A tryptophan, with its broad indole ring, is the landmark of this site on the very short patch repair endonuclease from Rhodanobacter, a DNA repair enzyme.

Target sequence: MADTLSREQRSMAMSRIRSRDTTPELLVRRAFWSEGLRFRLHARNLPGRPDIVLRRWNAAVFVHGCFWHRHEGCPLFRLPATRPEFWEPKLQANQRRDARAIHELSEAGWRVLVVWECALKWDVEVAGAQAVSWIRRQSGSAELLRSGSSIVMNPLVPES

The starting design is a 64-residue minibinder with three helices: MKLVDNFSKEELIIIFLSLRRFLKRNGPDDFYKEAEKVDPEEIPEEWYEGIEIYLRMILSFINQ

Modelled complex:
Amino acid sequence: MADTLSREQRSMAMSRIRSRDTTPELLVRRAFWSEGLRFRLHARNLPGRPDIVLRRWNAAVFVHGCFWHRHEGCPLFRLPATRPEFWEPKLQANQRRDARAIHELSEAGWRVLVVWECALKWDVEVAGAQAVSWIRRQSGSAELLRSGSSIVMNPLVPES
Amino acid sequence: MKLVDNFSKEELIIIFLSLRRFLKRNGPDDFYKEAEKVDPEEIPEEWYEGIEIYLRMILSFINQ
């Protein structure tokens, strides 16, 4: 794939950057809003500071960039070749911090959904619909990710 | 050719500051703390890779 951007692609990228409208979290919020779900953003008093909180549904939602949260086995995660000693410890520490936050939220009675960037990139409408369904079904903690050519939902709490 | 090659130095500074804000809000604190130490006029090599990753994310969602 050529990495040369058209004039319009450059302009749209810079427009999003200047307007601070750059996160995949917005896509999830849009899906929730369009389905009539009510939520609060950036709950600072909860473990891990979930991106979206739906108190009526006892749900805390994280929208994770696959690189920044070290999504193991995902095509969107690749340890950089340049200075891996800078990146690898921080990525691993973040991965452990994520696991701790999910555990603490579960201990406090919250249901946790992790929506991975790869799911949103693959099919935003399907990923959004599955996230809404998860909220409404009151299912246990899960993650939503791309697996091959489909979007899947896996339980987050692995067997001990 | 990398995505960063499409932008001027002035634009890359703006993009880096956007990445720094993104990390503060949506990324791990350790990355934000490291990004906070960077002089945007002298972006080190590892952060050009960070910018590249960030740009790929933004561009993938612009077309949806």

That tryptophan is the target's Trp68. Every structure and outcome here comes from computation, and nothing has been measured in the laboratory. Each round makes swaps in the working design, the best binder so far, and only swaps that improve on it are carried forward.

Problem 1. Binder Arg25, in helix 1, rests against target His42. What does p.Arg25Lys do?

Solution. The swap is predicted to be tolerated, without gain. Lysine still meets His42, so one long, positive side chain apparently substitutes for another.

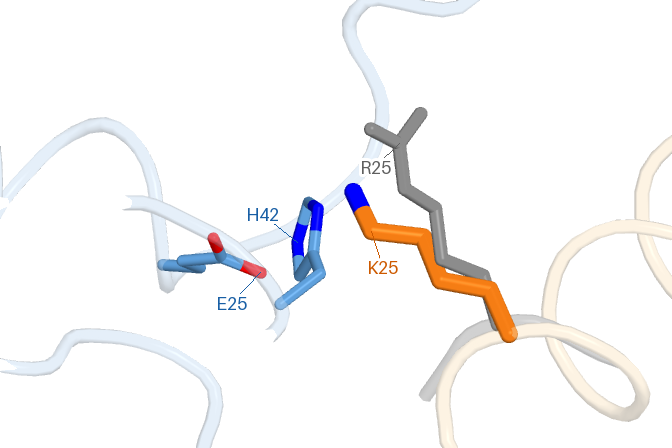
The swap p.Arg25Lys near target Glu25 and His42, with the old side chain gray, the new one orange and target residues blue. Here and below, any dashes link polar atoms that lie close in one sampled model; the discussion ignores those that don't recur across predictions.

Problem 2. Lys2, in the binder's opening loop, only grazes target Asp3. How does p.Lys2Arg fare?

Solution. Predicted affinity is about the same. Arginine keeps the charge and makes equally marginal contact with Asp3.

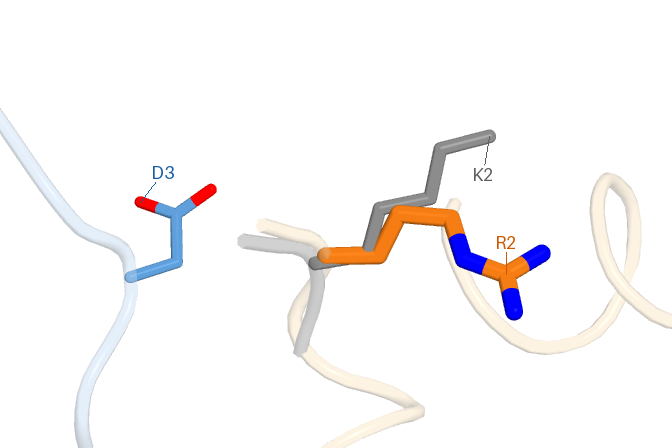
The swap p.Lys2Arg beside target Asp3.

Problem 3. Binder loop residue Phe7 lies against target Leu5, Arg10 and Met14, while Leu55 in helix 3 brushes target Ile17. What follows from p.Phe7Val with p.Leu55Lys?

Solution. The pair is predicted to be tolerated but is not kept. Neither new residue steadily touches the target, and hydrogen bonds disappear from binder Asn6 to the target's Leu5 backbone and from binder Tyr54 to target Thr22. New contacts elsewhere, including binder Ile14 against target Arg18, may compensate.

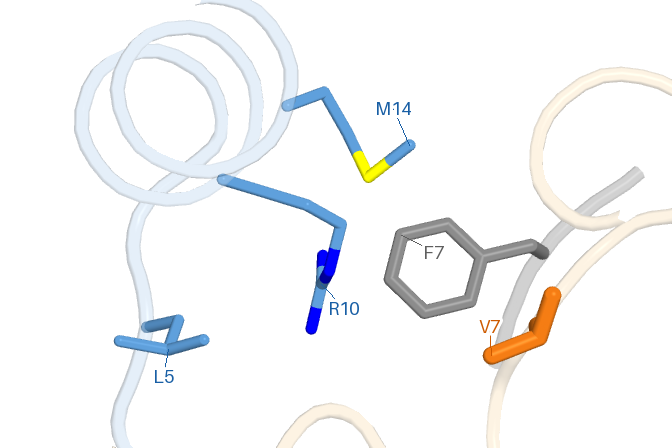
The swap p.Phe7Val with target Leu5, Arg10 and Met14.

Problem 4. Binder Leu19, in helix 1, leans on target Trp68, and Leu55 skims target Ile17. What happens with p.Leu19Met and p.Leu55Ile?

Solution. Affinity is expected to stay level. Methionine preserves the Trp68 contact, probably because it is similarly nonpolar, while isoleucine finds no steady partner on the target.

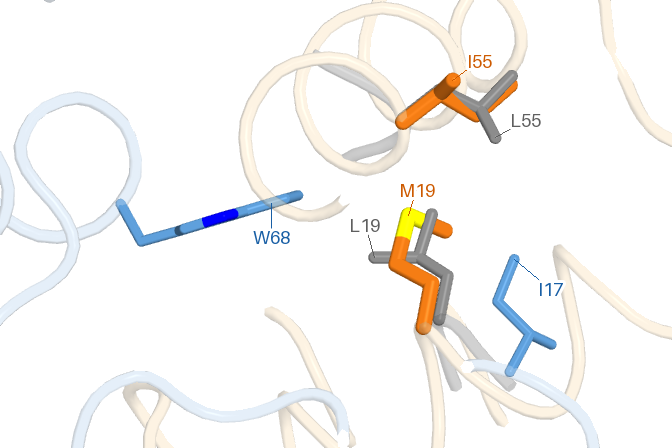
The swaps p.Leu19Met and p.Leu55Ile with target Ile17 and Trp68.

Problem 5. The binder's Met1 hardly reaches target Asp3 and Thr4, whereas Ile53 in helix 3 sits against target Phe67 and Trp68. What is the effect of p.Met1Tyr with p.Ile53Tyr?

Solution. This variant is predicted to bind more weakly. Tyr1 makes no lasting contact. Tyr53 keeps Phe67 and hydrogen-bonds to the target's Arg78 backbone, but leaves Trp68. A compact nonpolar residue may fit better here, though neither swap is tested alone.

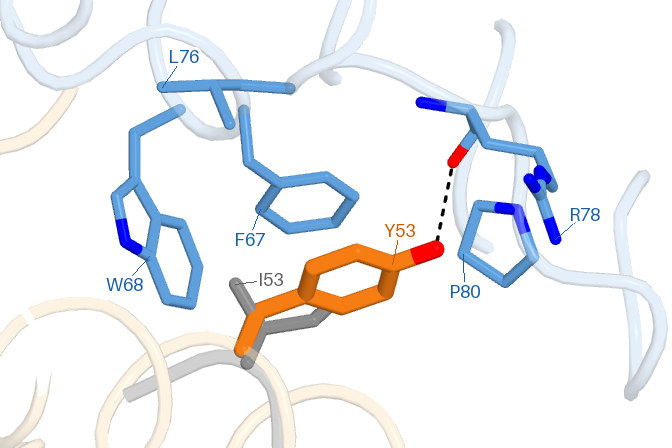
The swap p.Ile53Tyr among target Phe67, Trp68 and Arg78.

Problem 6. Binder Arg25 touches target His42, and Tyr54 in helix 3 hydrogen-bonds to target Thr22. What do p.Arg25Asn and p.Tyr54Thr do together?

Solution. Predicted affinity is far lower. Asn25 only grazes target Arg44 and Arg49, and Thr54 scarcely meets target Trp68. The shorter side chains seem unable to reach the old partners. The Thr22 bond also vanishes in round 3 without a net penalty, so its loss alone is an unlikely explanation.

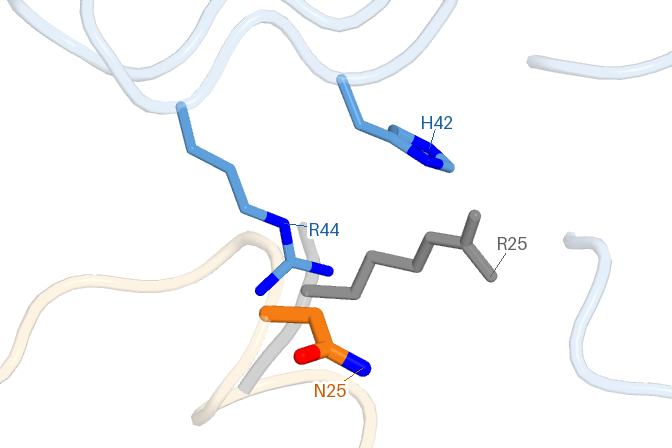
The swap p.Arg25Asn with target His42 and Arg44.

Problem 7. Binder Ile14, in helix 1, contacts target Met14, and Leu59 in helix 3 contacts target Leu5. How do p.Ile14Glu and p.Leu59Phe fare?

Solution. The pair is predicted to be advantageous, and both swaps enter the working design. Glu14 stays against Met14 and adds a salt bridge to target Arg18, while Phe59 spreads across target Leu5, Gln9 and Ala13. Charge pairing, the broader ring or both could account for the gain.

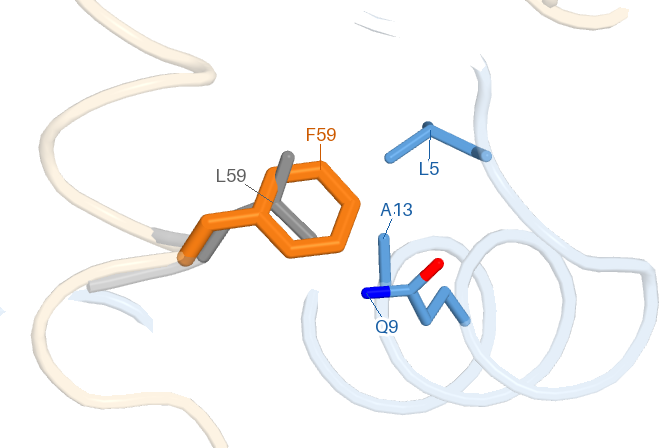
The swap p.Leu59Phe with target Leu5, Gln9 and Ala13.

Problem 8. Binder Phe61, ending helix 3, nestles among target Pro24, Leu27, Glu117, Leu120 and Lys121. Its neighbor Ile62 touches target Met12 and Ala13. What comes of p.Phe61Trp with p.Ile62Thr?

Solution. These swaps are expected to reduce affinity. Trp61 retains those surroundings and hydrogen-bonds to Glu117, but Thr62 gives up Ala13. Farther away, binder Asp30 loses its salt bridge to target Arg97, and binder Phe31 leaves target Trp68. The bulkier ring may shift the binder, or polar threonine may suit its patch poorly.

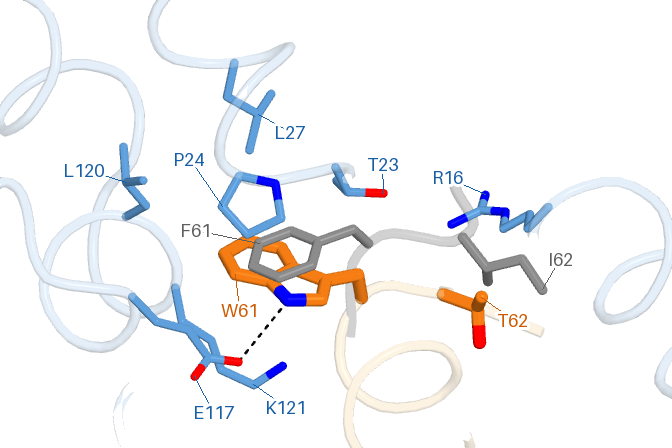
The swaps p.Phe61Trp and p.Ile62Thr among target Arg16, Pro24, Leu27, Glu117, Leu120 and Lys121.

Problem 9. Binder Phe7 covers target Leu5, Arg10 and Met14, and Arg56 in helix 3 now just brushes target Asp3. What about p.Phe7Gln with p.Arg56Lys?

Solution. The combination is predicted to be damaging. Lys56 hydrogen-bonds to the Asp3 backbone, but Gln7 has no steady contact, and binder Asn6 loses its bonds to the backbone of target Asp3 and Leu5. A loosened opening loop is a plausible cause.

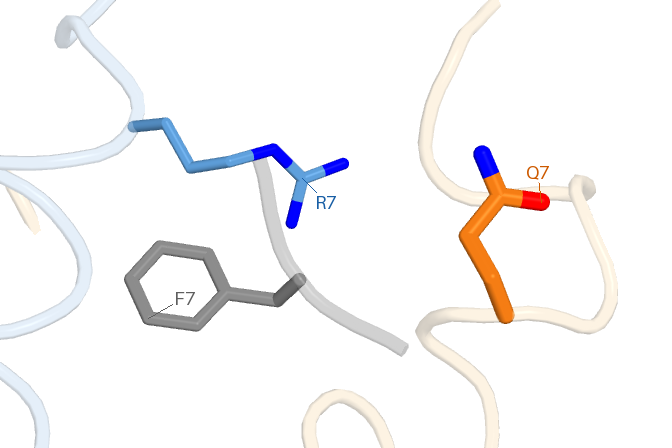
The swap p.Phe7Gln near target Arg7, with the old binder overlaid on the new pose.

Problem 10. Binder Phe31, in helix 2, lies among target Trp68, Trp87, Lys90 and Leu91, and Tyr54 bonds to target Thr22. What results from p.Phe31Glu with p.Tyr54Met?

Solution. The variant is predicted to bind far more weakly. It cannot be placed reliably on the target, so its contacts are unknown. Burying a charge beside aromatic rings is probably costly, but replacing Tyr54 may also contribute.

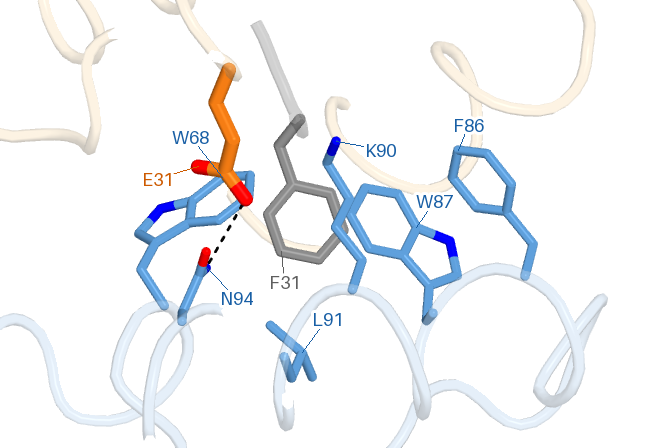
The swap p.Phe31Glu with target Trp68, Phe86, Trp87, Lys90 and Leu91.

Problem 11. Binder Asn6 hydrogen-bonds to the backbone of target Asp3 and Leu5, and Phe7 meets target Leu5, Arg10 and Met14. What do p.Asn6Phe and p.Phe7Val change?

Solution. Predicted affinity is lower. Phe6 retains only a bond from its own backbone to Arg10, which is also Val7's sole partner. Since valine is tolerated in round 3, albeit in another background, suspicion falls on losing the asparagine amide, whose hydrogen bonds a phenyl ring cannot make.

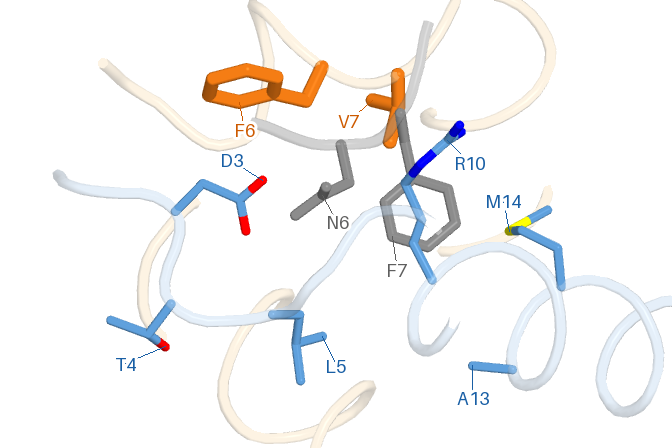
The swaps p.Asn6Phe and p.Phe7Val with target Asp3, Leu5, Arg10 and Met14.

Problem 12. Binder Arg21, in helix 1, sits close to another positive residue, target Arg20. What does p.Arg21Gln do?

Solution. Predicted affinity hardly moves. Glutamine removes the like-charge pairing but makes little contact with Arg20. Perhaps water already screens the repulsion.

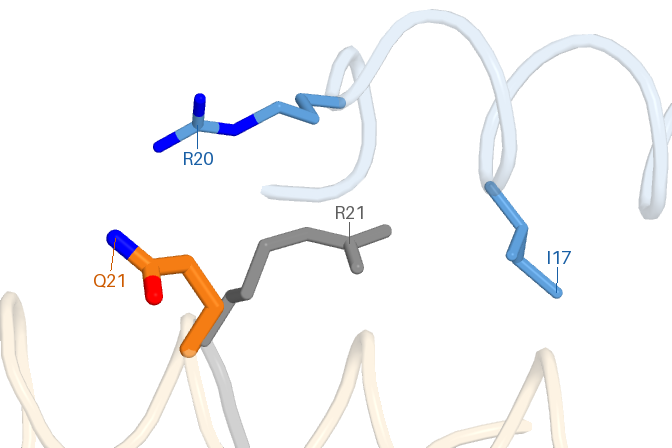
The swap p.Arg21Gln near target Ile17 and Arg20.

Problem 13. Binder Pro28, in the loop before helix 2, touches target Asn94. What is the effect of p.Pro28Leu?

Solution. The swap is expected to enhance affinity and joins the working design. Leucine reaches target Trp68, likely covering more of its nonpolar ring. As the only change in this round, it can take the credit.

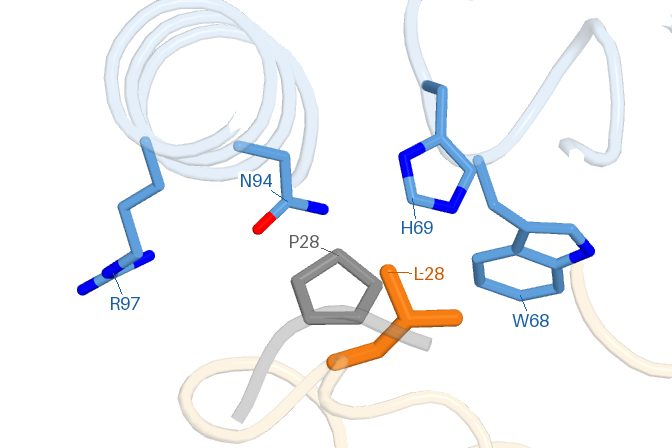
The swap p.Pro28Leu with target Trp68, His69, Asn94 and Arg97.

Problem 14. In binder helix 3, Met57 rests on target Pro24, and Phe61 occupies the patch around target Leu27 and Leu120. How do p.Met57Glu and p.Phe61Pro fare?

Solution. Together they are predicted to be damaging. Glu57 hydrogen-bonds to target Trp68 but approaches the target's negative Glu117, and Pro61 merely grazes target Lys121. Repulsion, the missing ring and proline's poor fit in helices could each contribute.

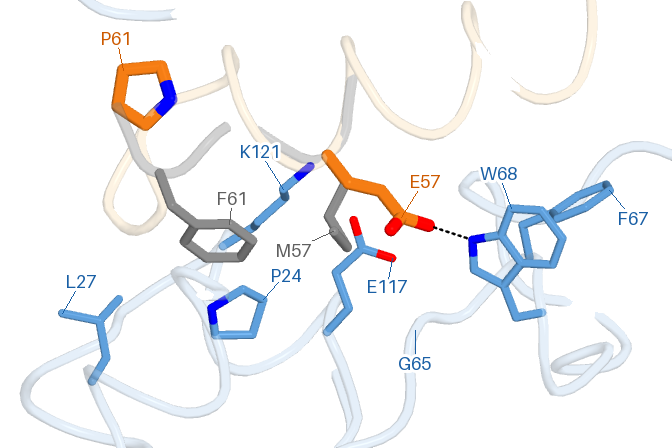
The swaps p.Met57Glu and p.Phe61Pro with target Pro24, Leu27, Trp68, Glu117 and Lys121.

Problem 15. Binder loop residue Leu3 touches target Leu5. Glu46, in helix 3, forms a salt bridge with target Arg83 and lies along target Phe86 and Trp87. What follows from p.Leu3Ile with p.Glu46Gln?

Solution. The pair is predicted to be tolerated, leaving the working design unchanged. Ile3 largely withdraws from Leu5. Gln46 keeps the same neighbors and hydrogen-bonds to Arg83, suggesting that the charge is dispensable.

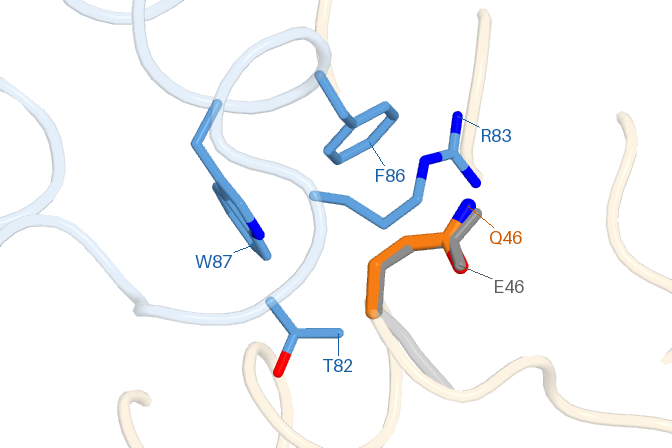
The swap p.Glu46Gln with target Thr82, Arg83, Phe86 and Trp87.

Problem 16. Binder Asn6 bonds to the backbone of target Asp3 and Leu5, and Phe31 now contacts target Trp68, Phe86, Trp87, Lys90 and Leu91. What happens with p.Asn6Gln and p.Phe31Leu?

Solution. Predicted affinity is higher, and both swaps are kept. Gln6 preserves the hydrogen bonds and adds contact with target Thr4, while Leu31 retains the old partners except Leu91. A longer amide or a smaller nonpolar group may fit more comfortably, but the contacts do not clearly explain the gain.

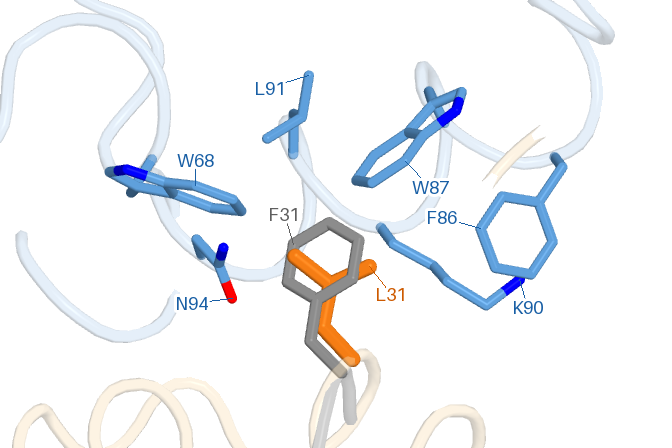
The swap p.Phe31Leu among target Trp68, Phe86, Trp87, Lys90 and Leu91.

The best design overall carries p.Asn6Gln, p.Ile14Glu, p.Pro28Leu, p.Phe31Leu and p.Leu59Phe, and is predicted to bind far more tightly than the starting design.

Final sequence: MKLVDQFSKEELIEIFLSLRRFLKRNGLDDLYKEAEKVDPEEIPEEWYEGIEIYLRMIFSFINQ

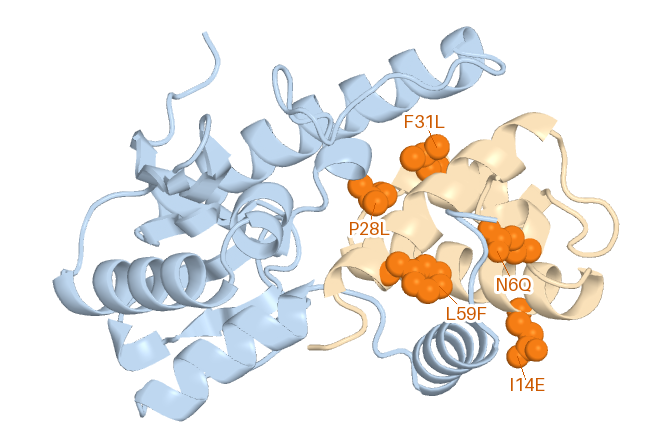
The whole final complex, with the target pale blue, the binder pale orange and side chains that differ from the start as orange spheres.

The predictions favor a binder that surrounds target Trp68 with nonpolar side chains, here Leu19, Phe22, Leu23, Leu28, Leu31 and Ile53. Leu28 has the clearest individual support. Binder Leu31 and Trp47 also cover target Phe86 and Trp87. At the end of helix 3, the favored design places Phe59 against target Leu5 and Ala13, and Phe61 against target Pro24, Leu27 and Leu120, with nonpolar Ile62 alongside.

Around these patches, the predictions favor an amide at binder position 6 to bond with the target's backbone, glutamate at 14 facing target Arg18, a long positive side chain at 25 beside target His42, and tyrosine at 54 near target Thr22. Binder positions 2, 21, 46 and 55 appear more forgiving.

The predictions argue against an aromatic ring at binder position 6, negative charge at 31 or 57, tyrosine at 53, short side chains at 25 and 54, and tryptophan or proline at 61. Each of these cautions comes from paired swaps, so the blame on any single position remains an inference.